The binding site on this target, a GreA/GreB family elongation factor from Oligoflexus, poses a problem of mixed chemistry. Its largely helical surface sets glutamates and a few basic residues beside leucines and isoleucines, so a nanobody must accommodate both charge and exposed hydrocarbon. Every verdict on binding here comes from a prediction, and the structures too are computed rather than measured.

Target sequence: MKTVTQFQDIKTEQRIEMITDQDLKRVLSFLRGDCRDISIVEMWEEKIEKAEIIMQDEAPPDLVTMNSIIRCGDSNFTLVFPREADIDQGRISILAPLGMALLGARVGQTISWQARDGQMRALVIDSISYQPEASGDWHL

Starting nanobody: EVQLVESGGGLVQTGDSLRLSCAASGSIEDIFASAWFRQAPGKQRELVARVFMSGRIKYADFAKVRFTISRDTAKQTVYLQMSSLRPEDTAVYYCAVLVDATQYWGQGTQVTVSS

This is the structural model for those sequences.
């Protein structure tokens, strides 16, 4: 009864991604409204299917959430909604492949995504210097 | 708030067809995904089929050939057409929808397939 993915190969540890209920609501709003790229919608559908939805106040402090500031090596990224994106300032849209890979990841995790040039890229999340939930900023 | 009402279950014989319906009411403008799950006695609940807002459909392996999920967005209803039913399909079938980050469940409808 279990899927092939769950029994295939224990060399790759399966991690259940967590997404807060607040973040999910806002992502779904964007997917319904202005997202015209069907492939992005389908990637989000896959991500949400595999995710555990948790309440915003249950978010562990090492979880990447919307508006978190994340350190990866020498880089800082802020995970933002699309209208707030600014690559030059490290403000990464949730709808971009990197943003999608960041949401729901944990400190210490290696994330990977396919860049626009088709090459797979990877980053290690070293720390979260700001997480709204841990700071009590529930309204963000 | 969303309410789900399943119907169409019952006792049938091996080889029969059956169509399950799940009518949604309430605040359902923004359904992200609709799904059918089933749970046989003593077993874990398992996905049968899911349809996403994009129209993309995902089936469990056992369902790919014999079952068809569809939806009527005007009636806010999702269907599961089951054909060539077998005794191992005996289970309570549950409808589920994801709306505004909340997953809602129906009460379930019993499907019993006799030999």
């Amino acid at each position: 009864m279990k899927t092939v993915t769950q029994f295939q190969d224990i060399k790759t540890e399966q991690r259940i991604e967590m997404i807060t209920d607040q973040d999910l609501k806002r992502v779904l709003s964007f997917l319904r409204g202005d997202c015209r790229d069907i492939s992005i919608v389908e990637m989000w559908e896959e991500k949400i299917e595999k995710a555990e939805i948790i309440m915003q106040d249950e978010a562990p402090p090492d979880l990447v959430t919307m508006n978190s500031i994340i350190r990866c090596g020498d880089s800082n990224f802020t995970l933002v909604f699309p209208r707030e994106a600014d690559i030059d300032q490290g403000r990464i849209s949730i709808l971009a492949p990197l943003g999608m890979a960041l949401l729901g990841a944990r400190v210490g995790q290696t994330i990977s995504w396919q860049a626009r040039d088709g090459q797979m890229r990877a980053l290690v999340i070293d720390s979260i210097s700001y997480q709204p939930e841990a700071s009590g900023d529930w309204h963000l | 708030e969303v309410q789900l009402v399943e119907s169409g279950g019952g006792l049938v014989q091996t080889g029969d067809s059956l169509r399950l319906s799940c009518a949604a009411s309430g605040s359902i403008e923004d359904i992200f995904a609709s799904a059918w799950f089933r749970q046989a006695p003593g077993k874990q609940r398992e996905l049968v089929a899911r349809v996403f807002m994009s129209g993309r459909i995902k089936y469990a392996d056992f369902a790919k050939v014999r079952f068809t999920i569809s939806r009527d967005t005007a009636k806010q209803t999702v269907y599961l057409q089951m054909s060539s039913l077998r005794p191992e399909d005996t289970a309570v079938y549950y409808c589920a929808v994801l709306v505004d980050a909340t997953q809602y469940w129906g009460q379930g409808t019993q499907v019993t397939v006799s030999s």

Numbering runs sequentially along each chain, not by an antibody scheme. Each step substitutes nanobody residues in the incumbent, the best design so far, and is compared with it.

## Step 1: Arg56His

Arg56, in CDR2, rests against the target's Glu42 and forms salt bridges with Glu45 and Glu46. The His56 variant is a poorer predicted binder and is dropped. It cannot be placed reliably on the target, probably because histidine, shorter and mostly uncharged, cannot pair with the glutamates as arginine does.

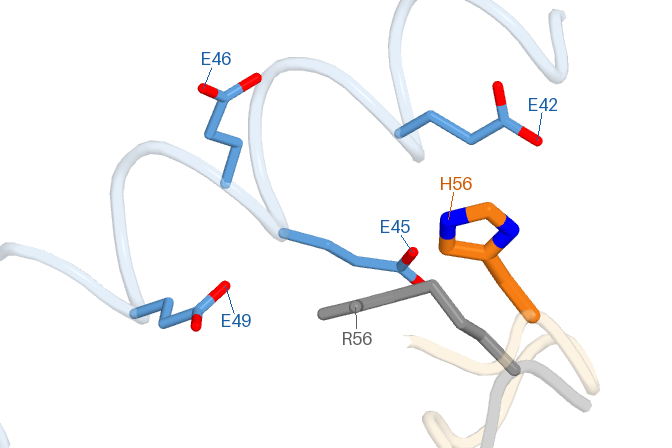
Arg56His near Glu42, Glu45, Glu46 and Glu49, with the old side chain gray, the new one orange and target residues blue. In every panel, a dashed line is a polar contact in that particular model; only those that persist from model to model count as bonds in the text.

## Step 2: Asp30Gln

Asp30, in CDR1, lies against the target's Arg32 and forms a salt bridge with it. The predicted effect is neutral, so the incumbent stays. Gln30 still touches Arg32 without the charge pairing, and the nanobody's Arg56 loses contact with Glu42. The salt bridge at position 30 appears dispensable.

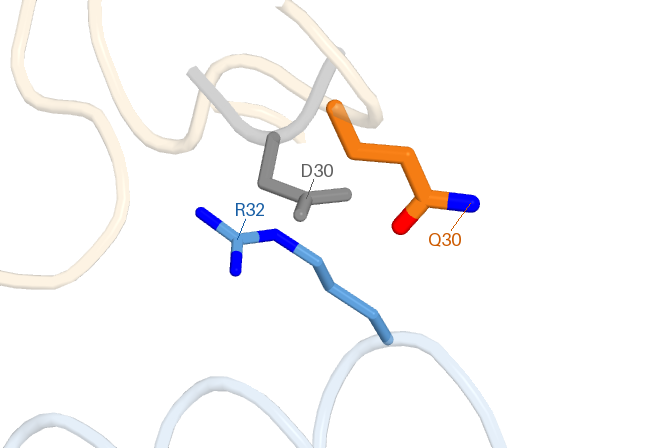
Asp30Gln beside the target's Arg32.

## Step 3: Ile28Val + Asp30Asn + Ile31Val

Of these CDR1 residues, only Asp30 has a steady partner, the target's Arg32. The combination is a better predicted binder and becomes the incumbent.

Val28 makes no stable contact, Asn30 grazes the target's Leu28 and Arg32, and Val31 gains a backbone hydrogen bond with Arg32. In CDR3, Leu98 now meets the target's Ile53. The loops may sit more comfortably, but no single substitution can be credited.

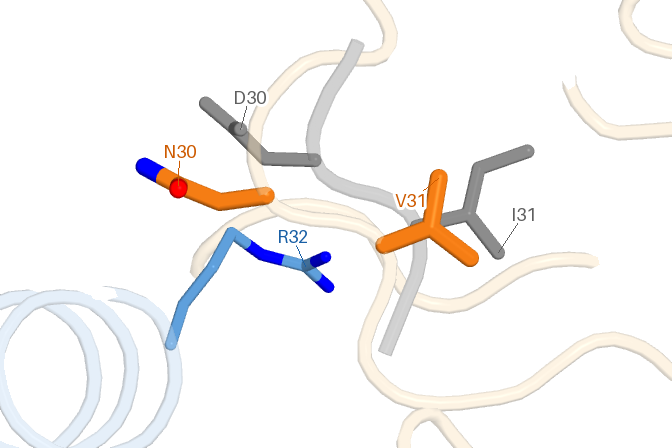
Asp30Asn and Ile31Val near the target's Arg32.

## Step 4: Asn30Tyr + Phe32Val + Ser54Leu

Asn30 only brushes the target's Leu28 and Arg32, whereas Phe32 nestles against Leu28, Glu45 and Ile48. Ser54, in CDR2, hydrogen-bonds to Glu45 through backbone and side chain. The predicted effect is strongly negative, and the variant is discarded.

No dependable binding arrangement emerges. Valine would cover less of the hydrophobic patch, leucine lacks serine's hydroxyl, and tyrosine adds bulk; any of these could contribute.

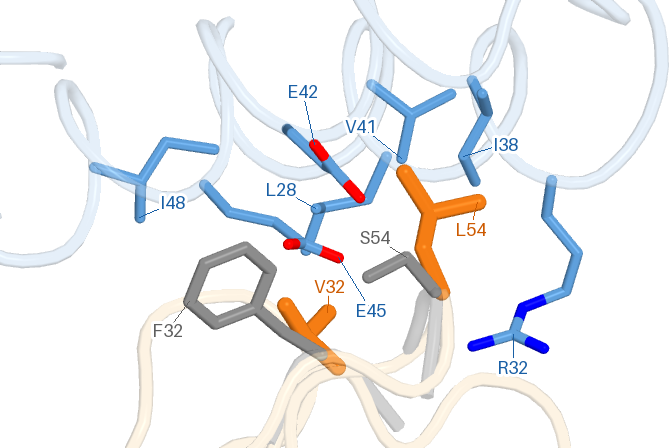
Ser54Leu and Phe32Val laid onto the earlier pose, among the target's Leu28, Arg32, Ile38, Val41, Glu42, Glu45 and Ile48.

## Step 5: Arg56Tyr

Arg56 now lies along the target's Glu42 and Glu46, with salt bridges to Glu45 and Glu46. Tyrosine makes a much poorer predicted binder, and arginine stays. The model finds no trustworthy placement. Together with the histidine result, this suggests that a polar ring cannot replace a flexible cation among these carboxylates.

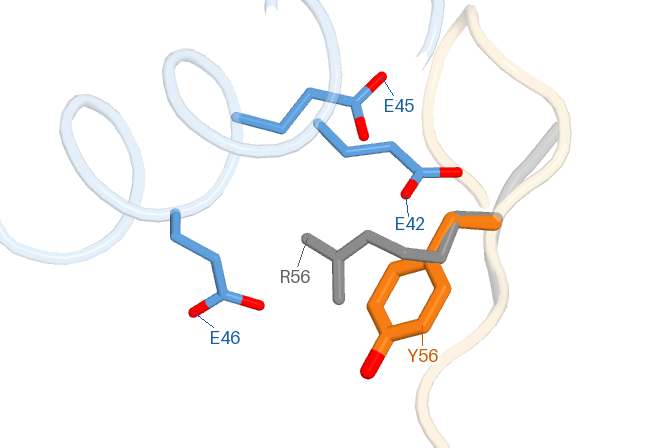
Arg56Tyr laid onto the earlier pose beside Glu42, Glu45 and Glu46 of the target.

## Step 6: Phe52His

Phe52, in CDR2, rests on the target's Glu45 and Glu49. The substitution has a large negative predicted effect and is not kept. The complex becomes uncertain. Glutamates have hydrocarbon stems beneath their charged tips, and a smaller, more polar ring probably covers these less well.

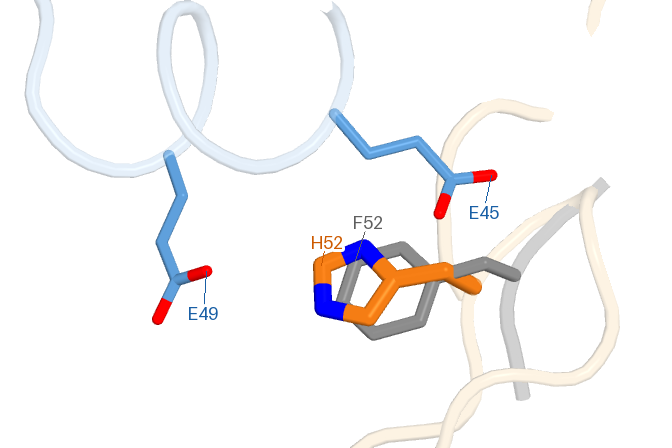
Phe52His beside the target's Glu45 and Glu49.

## Step 7: Ala33Ser

Ala33, in CDR1, has no steady contact with the target. The predicted effect is positive, making this the new incumbent. Ser33 has no steady contact either, so the interface does not explain the gain; an influence on loop shape is possible.

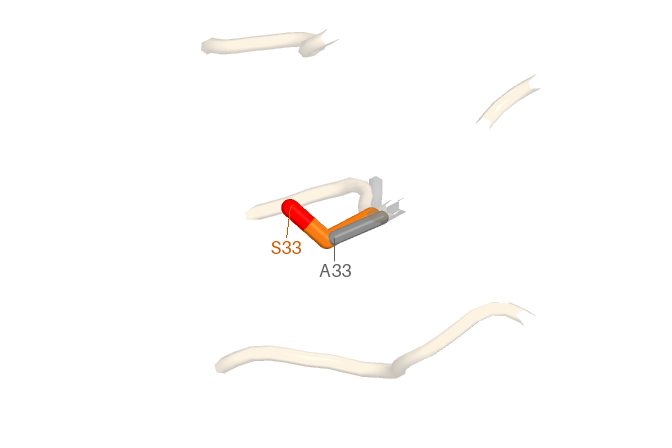
Ala33Ser, with no target residue close enough to be drawn.

## Step 8: Phe52Tyr

Phe52 again starts out against the target's Glu45 and Glu49. With tyrosine, the nanobody is a poorer predicted binder, so phenylalanine remains. Tyr52 still leans on Glu45 but trades packing on Glu49 for a hydrogen bond to it. That bond may not repay the lost packing and the cost of removing water from the hydroxyl.

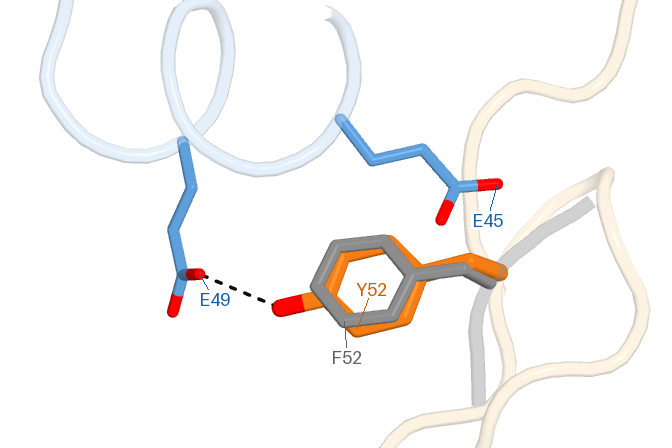
Phe52Tyr with the target's Glu45 and Glu49.

## Step 9: Leu98Gln

Leu98, in CDR3, sits against the target's Ile53. Glutamine yields a better predicted binder and is carried forward.

Gln98 only skims the target's Leu24 and Ile53. The nanobody's Arg56 stops packing on Glu46, and its Ala101 leaves Leu24 and Lys25. These losses do not account for the improvement, though a polar side chain may suit a partly exposed position.

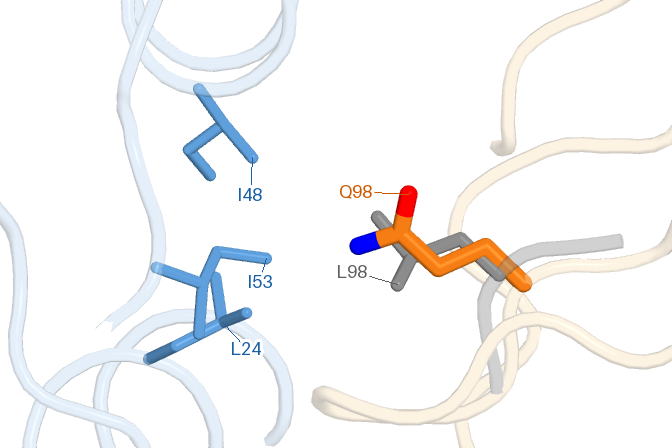
Leu98Gln near the target's Leu24, Ile48 and Ile53.

## Step 10: Lys58Arg

Lys58, in CDR2, lies against the target's Glu49 and forms a salt bridge with it. Predicted binding is essentially unchanged, and the incumbent stands. Arg58 keeps both interactions, while the nanobody's Arg50 gains packing on Glu49. Either long cation seems to serve here.

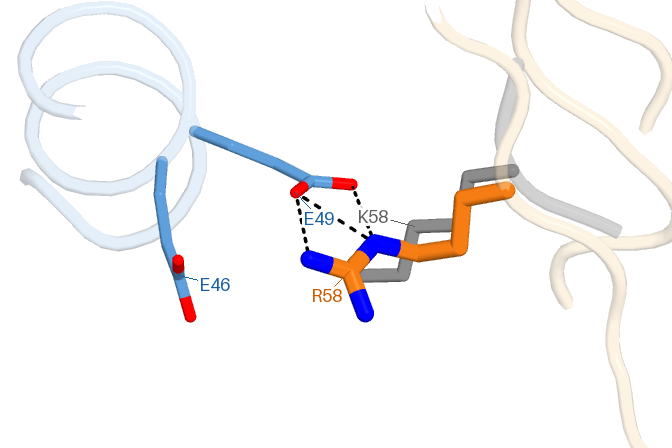
Lys58Arg beside the target's Glu46 and Glu49.

## Step 11: Val31Ala + Arg50Asn + Phe52Trp

Val31 has a backbone hydrogen bond with the target's Arg32, Arg50 forms a salt bridge with Glu49, and Phe52 covers Glu45 and Glu49. The net predicted effect is neutral, and the set is not adopted.

Ala31 has no lasting contact, Asn50 hydrogen-bonds to the backbone of the target's Phe7, and Trp52 preserves the packing on both glutamates. The nanobody's Arg56 leaves Glu42 and gains a salt bridge with Glu49, while its Asp100 pairs with Arg32. These shifts may offset the losses, leaving each substitution's own effect unknown.

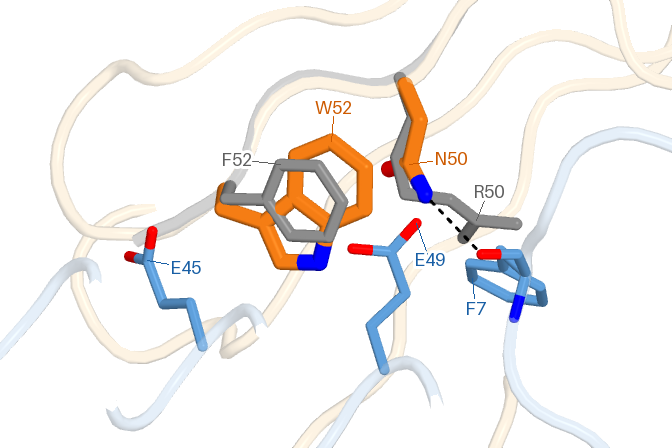
Phe52Trp and Arg50Asn near the target's Phe7, Glu45 and Glu49, with the old binder laid onto the new pose.

## Step 12: Val31Gln

Val31 meets the target through its backbone hydrogen bond with Arg32. This substitution's predicted effect is positive, and the variant takes over as incumbent.

Gln31 holds no steady contact. In CDR2, however, Arg50 now packs against the target's Glu49 and Lys58 adds a salt bridge with Glu46. The benefit may be indirect, through a closer fit to the acidic patch.

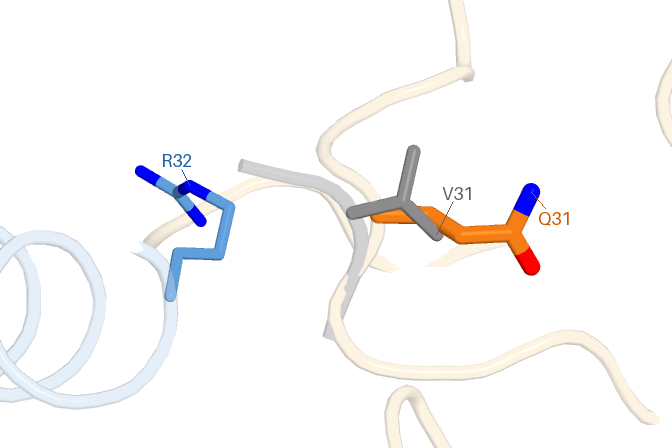
Val31Gln near the target's Arg32.

## Step 13: Phe32Ala + Arg56Tyr + Asp100Thr

Phe32 contacts the target's Leu28, Glu45 and Ile48. Arg56 touches Glu42 and pairs with Glu45 and Glu46, and Asp100, in CDR3, lies against Lys25. The result is a far poorer predicted binder and is set aside.

It has no credible docked position. Arg56Tyr was already very damaging alone and may suffice here. Losing the Phe32 ring plausibly hurts too, but neither that change nor Asp100Thr is isolated.

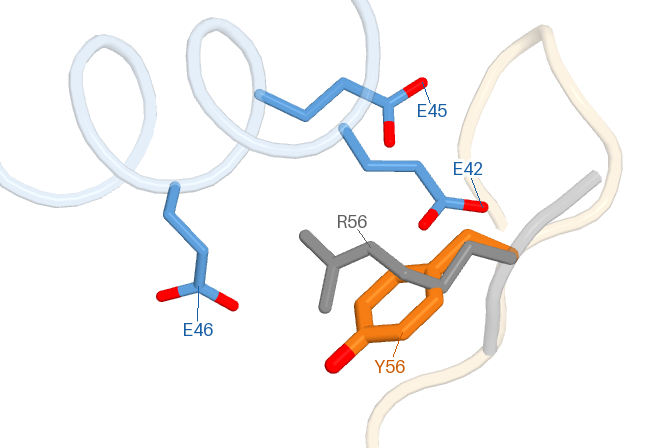
Arg56Tyr laid onto the earlier pose, facing the target's Glu42, Glu45 and Glu46.

## Step 14: Ser54Asn + Arg56Asn + Ala101Arg

Ser54 hydrogen-bonds to the target's Glu45, Arg56 engages Glu42, Glu45 and Glu46, and Ala101 touches Asp21. The predicted effect is sharply negative, so the incumbent is retained.

The prediction settles on no reliable complex. Removing the charge at position 56 fits the earlier losses there, although disturbed hydrogen bonding at 54 or crowding at 101 could also matter.

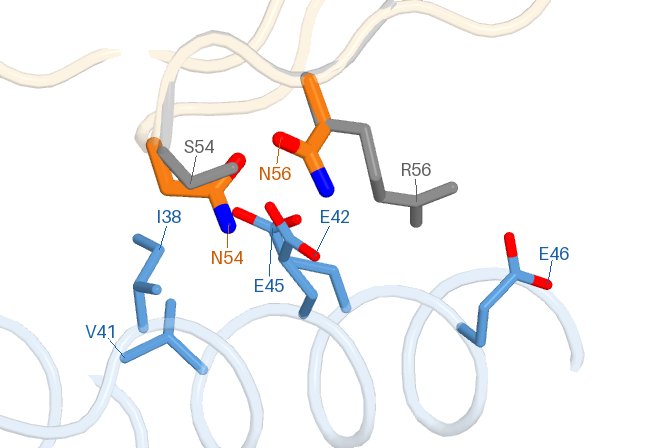
Ser54Asn and Arg56Asn laid onto the earlier pose near the target's Ile38, Val41, Glu42, Glu45 and Glu46.

## Step 15: Asn30Asp

Asn30 now rests on the target's Arg32 and has a backbone hydrogen bond with it. Aspartate leaves predicted binding about level, and asparagine stays. Asp30 keeps those contacts and adds a salt bridge with Arg32. As in step 2, that bridge seems worth little, perhaps because water competes for both charges.

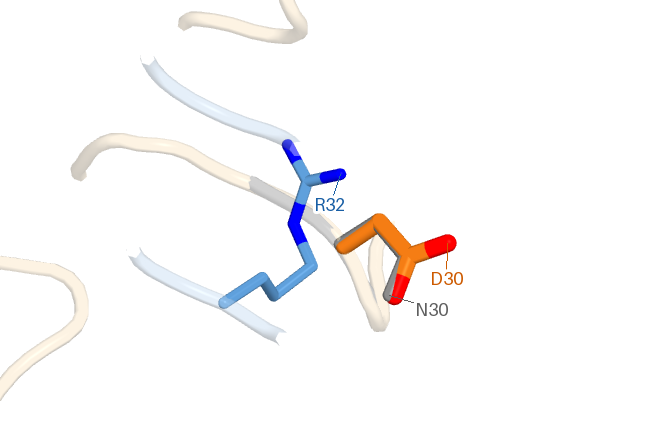
Asn30Asp beside the target's Arg32.

## The resulting design

The best design is the one from step 12, carrying Ile28Val + Asp30Asn + Ile31Gln + Ala33Ser + Leu98Gln relative to the start. It is a far better predicted binder than the starting nanobody, with a confidently modelled interface.

Final sequence: EVQLVESGGGLVQTGDSLRLSCAASGSVENQFSSAWFRQAPGKQRELVARVFMSGRIKYADFAKVRFTISRDTAKQTVYLQMSSLRPEDTAVYYCAVQVDATQYWGQGTQVTVSS

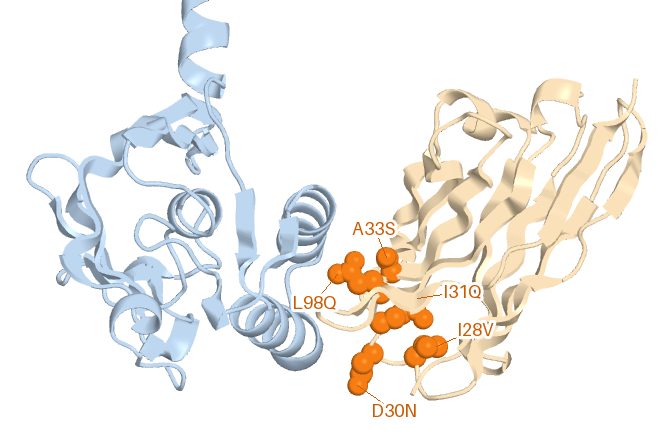
The whole final complex, with the target pale blue, the binder pale orange and the side chains that differ from the start as orange spheres.

## What this target wants

The predictions favor long, positively charged side chains facing the target's Glu45, Glu46 and Glu49. The nanobody's Arg56 has the clearest support, since every variant replacing it fares worse. Lysine or arginine serves at 58, and Arg50 also pairs with Glu49, though its loss is tolerated in one combination.

Position 52 favors a largely nonpolar aromatic ring: phenylalanine, or possibly tryptophan. Phe32 covers the target's Leu28 and Ile48, and Ser54 hydrogen-bonds to Glu45; both look worth keeping, although they are only changed in combinations. Met53, never varied, contacts the target's Leu31, Arg32 and Glu45.

The predicted gains arise around this core, in CDR1 and CDR3, including from polar residues at 31, 33 and 98 that make little direct contact. Position 30 accepts aspartate, asparagine or glutamine and needs no charge. The predictions argue against a neutral residue at 56, histidine or tyrosine at 52, and assuming that an extra hydrogen bond or salt bridge will improve a design.